Editing an antibody Fv against an Entamoeba biotin protein ligase domain protein

A tyrosine on one of the target's strands marks this binding site, with valines and isoleucines nearby and polar and charged residues completing the surface. The target is a biotin protein ligase C-terminal domain-containing protein from Entamoeba, possibly a single domain of it, and the binder is an antibody Fv. Every structure and every effect on binding described here comes from a computer model's assessment of the interface, not from measurement.

Target sequence: MEEGNVLGKIVKIQLIDNRCVVGTLEAVDHDGNLCIRHPYECRIIPPIKEGDKEIIDVVKMRSTVIPQGSWKSISIPNEQK

Starting design: VH: QVQLQESGPGLVKPSETLSLTCTVSGFSNNPHLVHWVRQAPGKGLEWLGVILLDVFTEYNTPFTSRLTISVDTSKNQFSLKLSSVTAADTAVYYCARDDDDDDVHWGQGTLVTVSS VL: EIVLTQSPDFQSVTPKEKVTITCRASQSIGSYLHWYQQKPDQSPKLLIKHASERVSGIPSRFSGSGSGTDFTLTINSLEAEDAATYYCQQYYNSLRTFGQGTKLEIK

Binder residues carry H: for the heavy chain or L: for the light chain, and target residues have no prefix. Numbering runs sequentially along each chain. At the start, CDR-H1 and CDR-H2 meet at the tyrosine, Y40, and at V22, while CDR-H3 reaches H38 and CDR-L3 reaches D57. Each trial is built on and compared with the best design so far, called the parent sequence.

Trial 1 makes the edit H:N29P in CDR-H1, and predicted binding is essentially unchanged. The asparagine hydrogen bonds to T24 through its backbone, and proline keeps that bond, so the side-chain amide appears dispensable here. The parent sequence stays as it is.

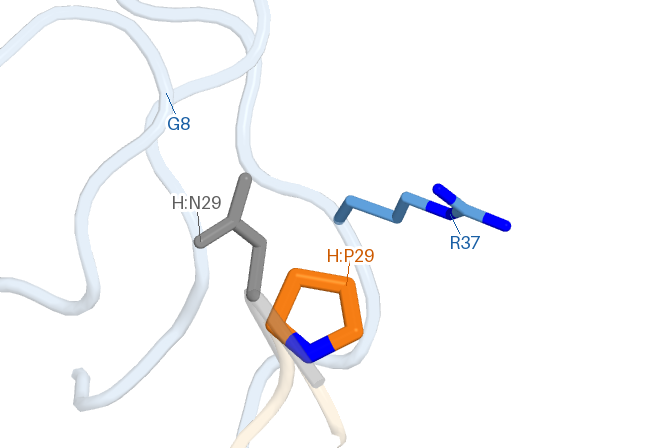
H:N29P near G8 and R37, with the old side chain in gray, the new one in orange and target residues in blue. Throughout, dashed lines are the polar contacts of just the one model drawn; the text goes by what most predictions agree on, which may be fewer bonds.

In trial 2, L:Y91V in CDR-L3 is predicted to strengthen binding. Neither residue makes a steady contact with the target. Elsewhere, H:D100 trades its hydrogen bond to H38 for one from its backbone to K60, and L:S94 loses its packing against V58. The smaller side chain may let neighboring loops settle differently, but the contacts give no clear explanation. The edit is carried forward.

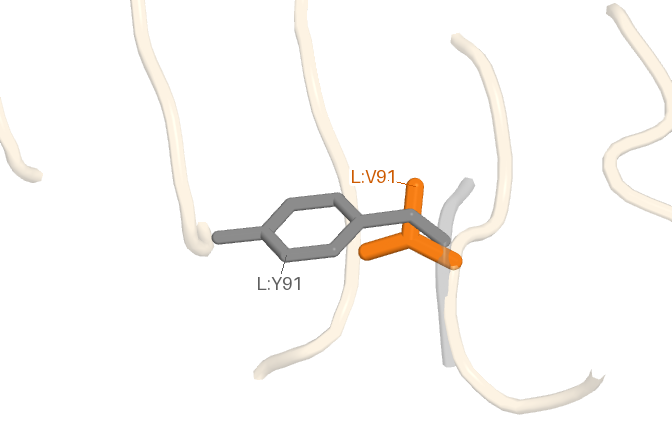
L:Y91V, with no target residue near enough to be drawn.

Trial 3 tries H:P31L in CDR-H1, and computed binding goes down sharply. Leucine lies against I10, V22, G23 and Y40, just as proline does, but H:N29 loses its backbone bond to T24 and H:N30 loses its hydrogen bonds to T24 and H38. The patch suits a nonpolar residue, yet the extra bulk probably displaces the adjoining part of the loop. The edit is dropped.

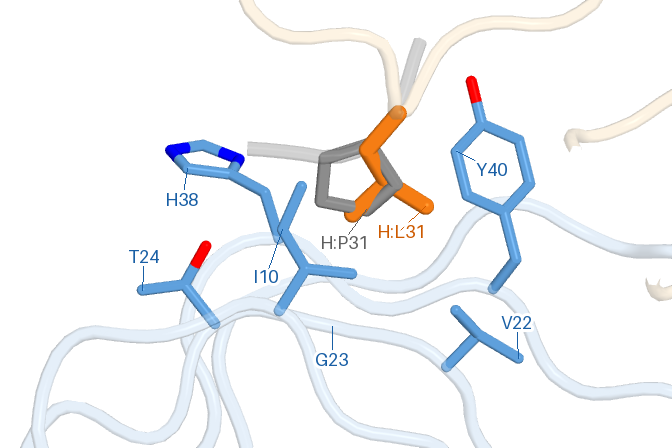
H:P31L among target residues I10, V22, G23, T24, H38 and Y40.

Trial 4, H:P31A, leaves predicted binding about level. Alanine keeps the contact with Y40 and gives up those with I10, V22 and G23. Taken with the leucine result, this suggests that the position tolerates lost packing more readily than added volume. The parent sequence keeps its proline.

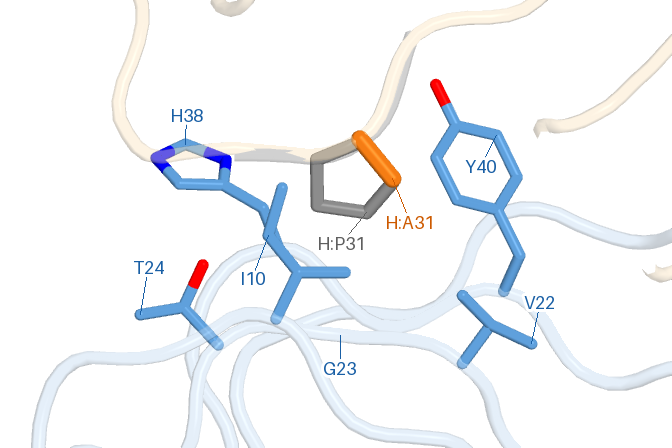
H:P31A among target residues I10, V22, G23, T24, H38 and Y40.

With H:L52Y in CDR-H2, the design in trial 5 is predicted to bind much more weakly. Leucine rests against V22 and Y40, whereas the tyrosine variant cannot be placed on the target with confidence. A long, rigid ring ending in a hydroxyl may not fit this nonpolar spot. Leucine is retained.

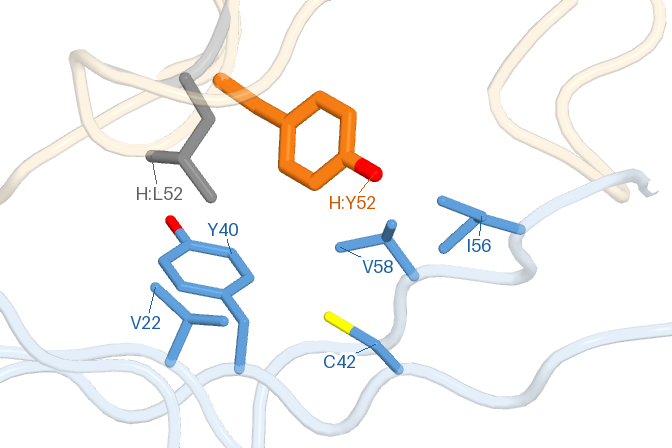
H:L52Y with target residues V22, Y40, C42, I56 and V58.

Trial 6 introduces L:Y32L in CDR-L1, and computed binding hardly moves. Neither side chain engages the target steadily, which is consistent with the ring contributing little to the interface. The edit is not adopted.

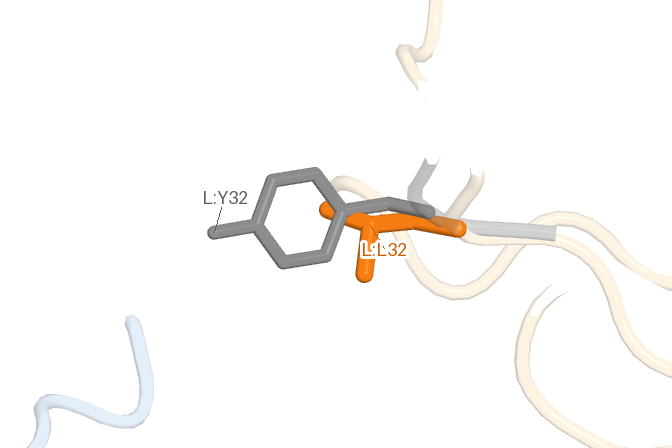
L:Y32L, with no target residue within drawing range.

In trial 7, H:E58Q in CDR-H2 makes no appreciable difference to predicted binding. Glutamate only grazes I56, while glutamine forms a hydrogen bond to its backbone. A new hydrogen bond need not bring a net gain, since both partners could otherwise bond to water. Glutamate stays.

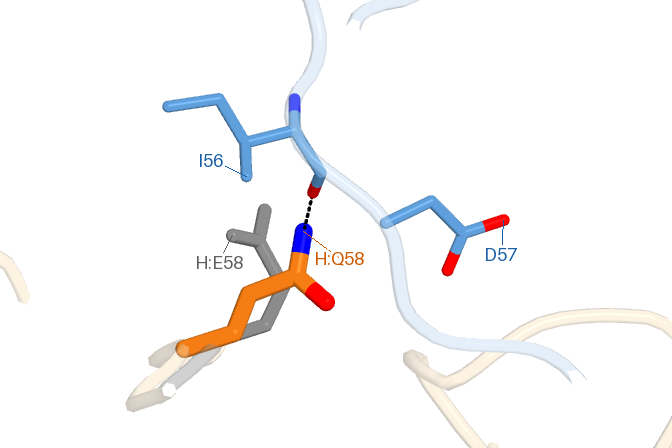
H:E58Q beside target residues I56 and D57.

Trial 8 combines H:D99Y/H:D100K/H:D102E in CDR-H3, and predicted binding is greatly reduced. In the parent sequence, H:D99 brushes K60, H:D100 leans on H38 and bonds to K60 through its backbone, and H:D102 forms a salt bridge with K60. The variant has no reliable modelled position. Making an acidic loop less negative opposite a lysine is a plausible cause, although no single edit can be blamed. All are discarded.

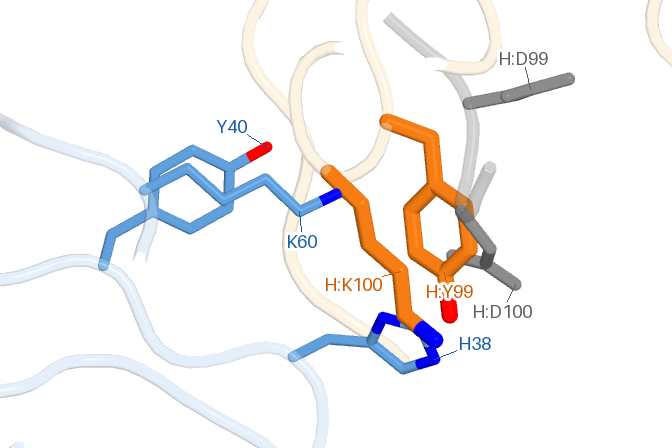
H:D100K and H:D99Y laid onto the parent sequence's pose, with target residues H38, Y40 and K60.

Trial 9 makes H:F56V in CDR-H2, and the result is about equal by the score. Phenylalanine lies across I56, D57 and V58. Valine keeps I56 and V58 and reaches C42, while H:E58 gains packing against I55 and I56 and a hydrogen bond to the I56 backbone. These additions may offset the loss of the ring. The parent sequence is unaltered.

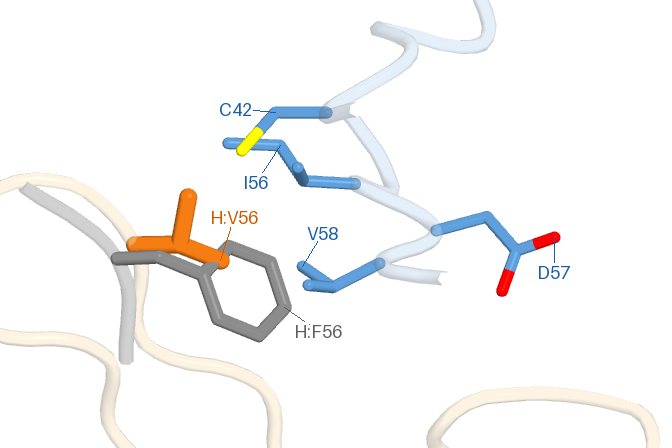
H:F56V with target residues C42, I56, D57 and V58.

In trial 10, H:H32R in CDR-H1 is predicted to weaken binding severely. Histidine makes only glancing contact with Y40. Arginine settles against H38, while H:D100 loses its hold on H38 and K60 and H:P31 parts from Y40. The long, positive side chain seems to compete with CDR-H3 for the same piece of surface. Histidine is kept.

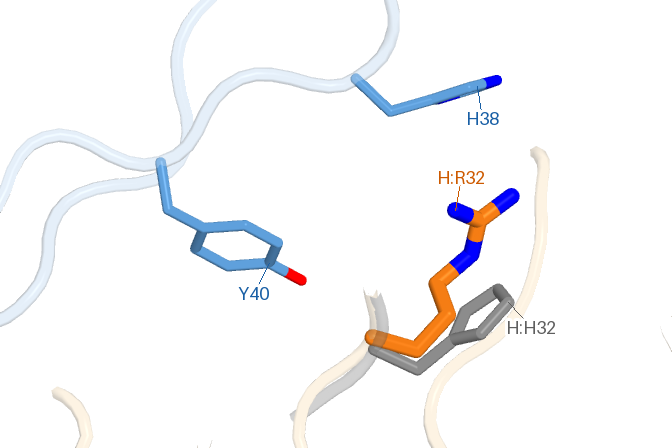
H:H32R beside target residues H38 and Y40.

Trial 11 combines H:P31A/L:R54L/L:N93R, and computed binding goes up. Alanine again keeps only Y40 of proline's partners, and position L:54 in CDR-L2 has no steady target contact before or after. In CDR-L3, L:N93 scarcely reaches D57, but arginine forms a salt bridge with it, and neighboring L:S94 gains packing against V58 and a hydrogen bond to its backbone. Since H:P31A alone is neutral, the new charge pair is an attractive explanation, though no variant isolates it. All three edits enter the parent sequence.

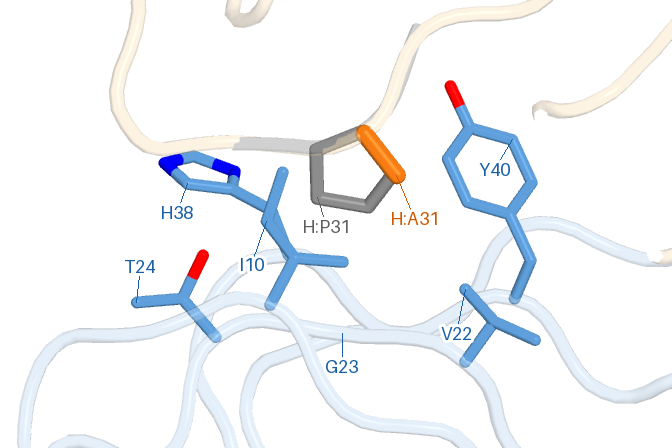
The H:P31A edit of trial 11, with target residues I10, V22, G23, T24, H38 and Y40.

Trial 12 applies H:N29P to this parent sequence, and the variant is far inferior by the score. Proline now fails to keep the backbone bond to T24, and the binder shifts on the target. H:N30 loses its bond to T24 and its packing against H38, H:A31 leaves Y40, and framework residue H:T73 meets E79. The same edit is neutral in trial 1, so its effect depends on the surrounding sequence, perhaps because the loop responds differently with alanine at H:31. Asparagine remains.

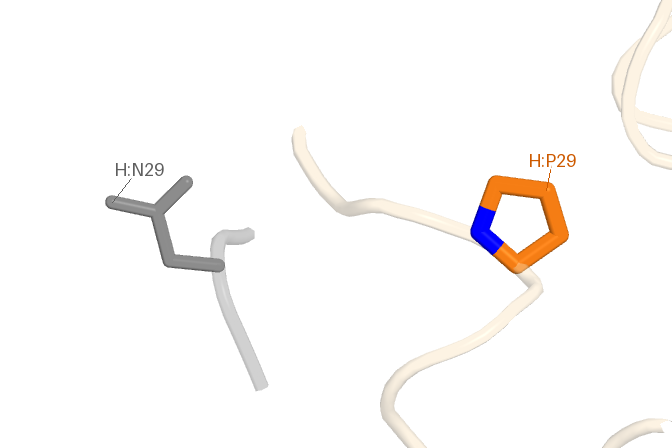
H:N29P with the earlier binder laid onto the new pose and no target residue close enough to draw.

Trial 13 brings together H:L52V/H:V55L/L:S94L, and computed binding falls steeply. Beforehand, H:L52 sits against V22 and Y40, H:V55 touches K12, V22 and P77, and L:S94 hydrogen bonds to D57 and the V58 backbone. Afterwards, the binder's placement is uncertain. The edits reshape the nonpolar surface over V22 and remove a hydroxyl beside D57, and either change could be costly. None is kept.

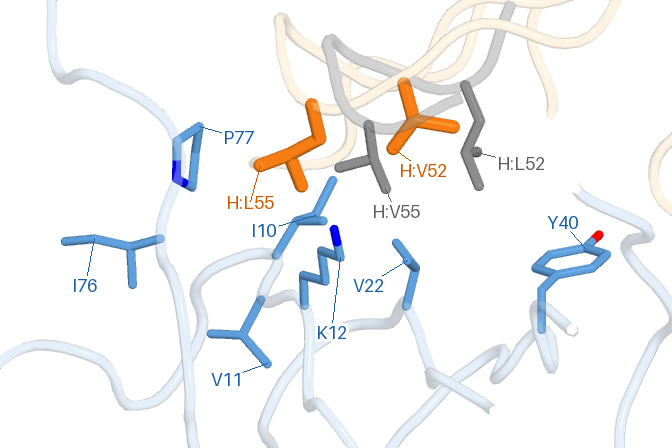
H:V55L and H:L52V with target residues including K12, V22, Y40 and P77.

With H:V34D in CDR-H1, the design in trial 14 is predicted to bind more tightly. Neither valine nor aspartate has a lasting contact with the target, and the changes elsewhere are losses: the backbone bonds from H:N29 to T24 and from H:D99 to K60. The contacts do not explain this gain. The edit joins the parent sequence.

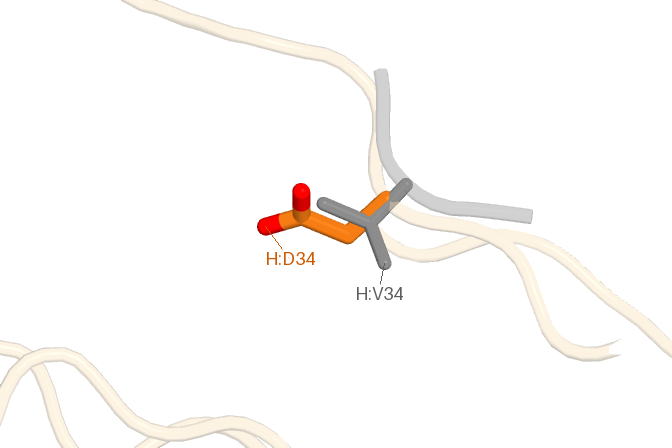
H:V34D, with no target residue near enough to appear.

In trial 15 the edit is H:D102W, and predicted binding is reduced. Tryptophan lies against K60 but cannot reproduce aspartate's salt bridge. The backbone bonds lost in trial 14 return and H:A31 reaches V22, yet these do not make up the difference. The lysine appears better served by an opposite charge than by a broad ring, and aspartate stays.

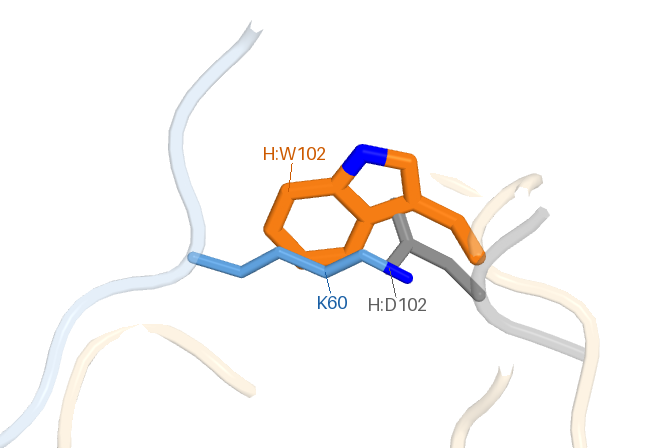
H:D102W beside target residue K60.

Trial 16 makes H:L53Q in CDR-H2, which is predicted to weaken binding greatly. Leucine rests on P77, whereas glutamine lies against I10 and V22. H:N30 loses its hydrogen bond to T24, although H:N29 regains its own and H:A31 touches V22. A polar amide is probably a poor partner for these nonpolar residues, and it may also disturb CDR-H1. The edit is set aside.

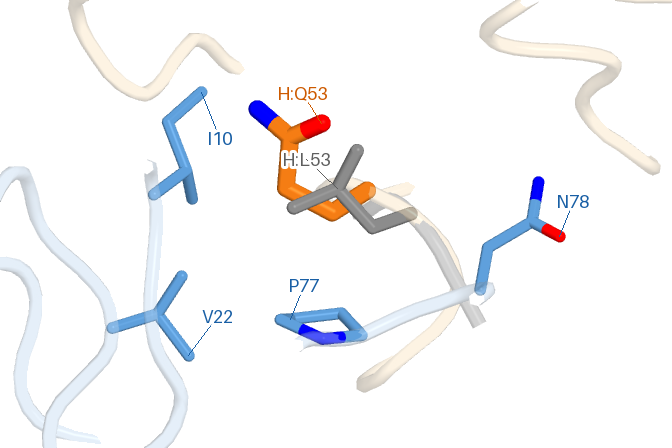
H:L53Q with target residues I10, V22, P77 and N78.

Trial 17 tests H:L52H, and the variant is predicted to bind far more weakly. Leucine's fit against V22 and Y40 gives way to a complex that cannot be modelled with confidence. Histidine, like tyrosine, is a flat ring bearing polar atoms, so both results suggest a preference for leucine's aliphatic shape. Leucine is retained.

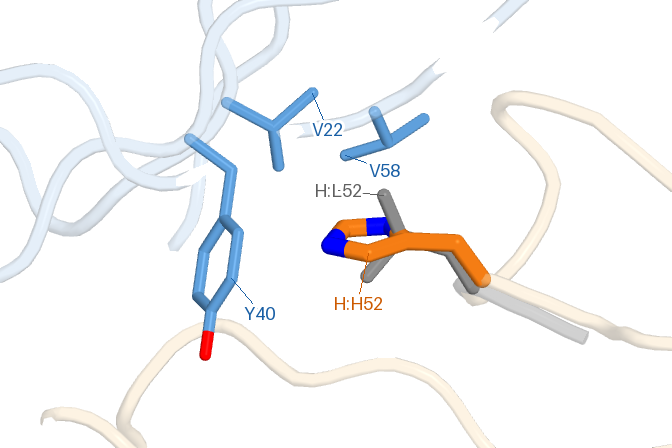
H:L52H with target residues V22, Y40 and V58.

The best design overall is the one from trial 14, carrying H:P31A/H:V34D/L:R54L/L:Y91V/L:N93R. It is predicted to bind much more tightly than the starting design, and its interface is modelled with confidence.

Final design: VH: QVQLQESGPGLVKPSETLSLTCTVSGFSNNAHLDHWVRQAPGKGLEWLGVILLDVFTEYNTPFTSRLTISVDTSKNQFSLKLSSVTAADTAVYYCARDDDDDDVHWGQGTLVTVSS VL: EIVLTQSPDFQSVTPKEKVTITCRASQSIGSYLHWYQQKPDQSPKLLIKHASELVSGIPSRFSGSGSGTDFTLTINSLEAEDAATYYCQQVYRSLRTFGQGTKLEIK

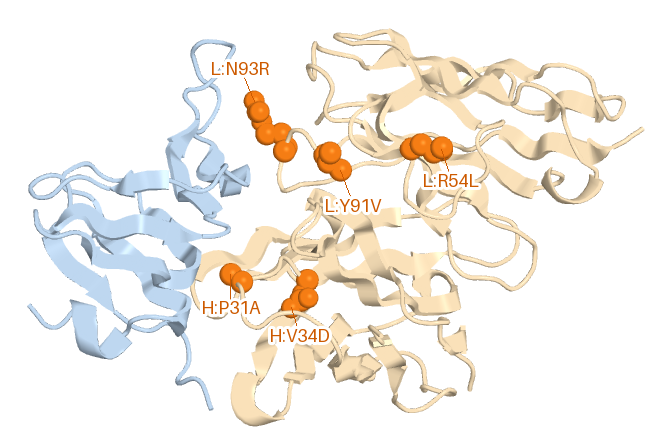
The whole final complex, with the target in pale blue, the binder in pale orange and side chains that differ from the start as orange spheres.

Against this target, the predictions favor a nonpolar center of closely matched size. H:L52 covers V22 and Y40, H:L33 adds to the cover of Y40, and H:L53 and H:V55 meet P77. Position H:31 suits a compact residue such as alanine or proline, while H:56 accepts phenylalanine or valine over I56 and V58.

Around that center, they favor complementary polar groups: aspartate at H:102 in an acidic CDR-H3 facing K60 and, on evidence from combined edits only, arginine at L:93 and serine at L:94 facing D57. H:N30 bonds to T24 and R37, and every variant seen to lose its T24 bond has much weaker predicted binding. Valine at L:91 and aspartate at H:34 are also favored, apparently through indirect effects. The changes to avoid, by these predictions, are polar rings at H:52, glutamine at H:53, leucine at H:31, arginine at H:32, loss of the negative charge opposite K60, and proline at H:29 once H:P31A/L:R54L/L:N93R is in place.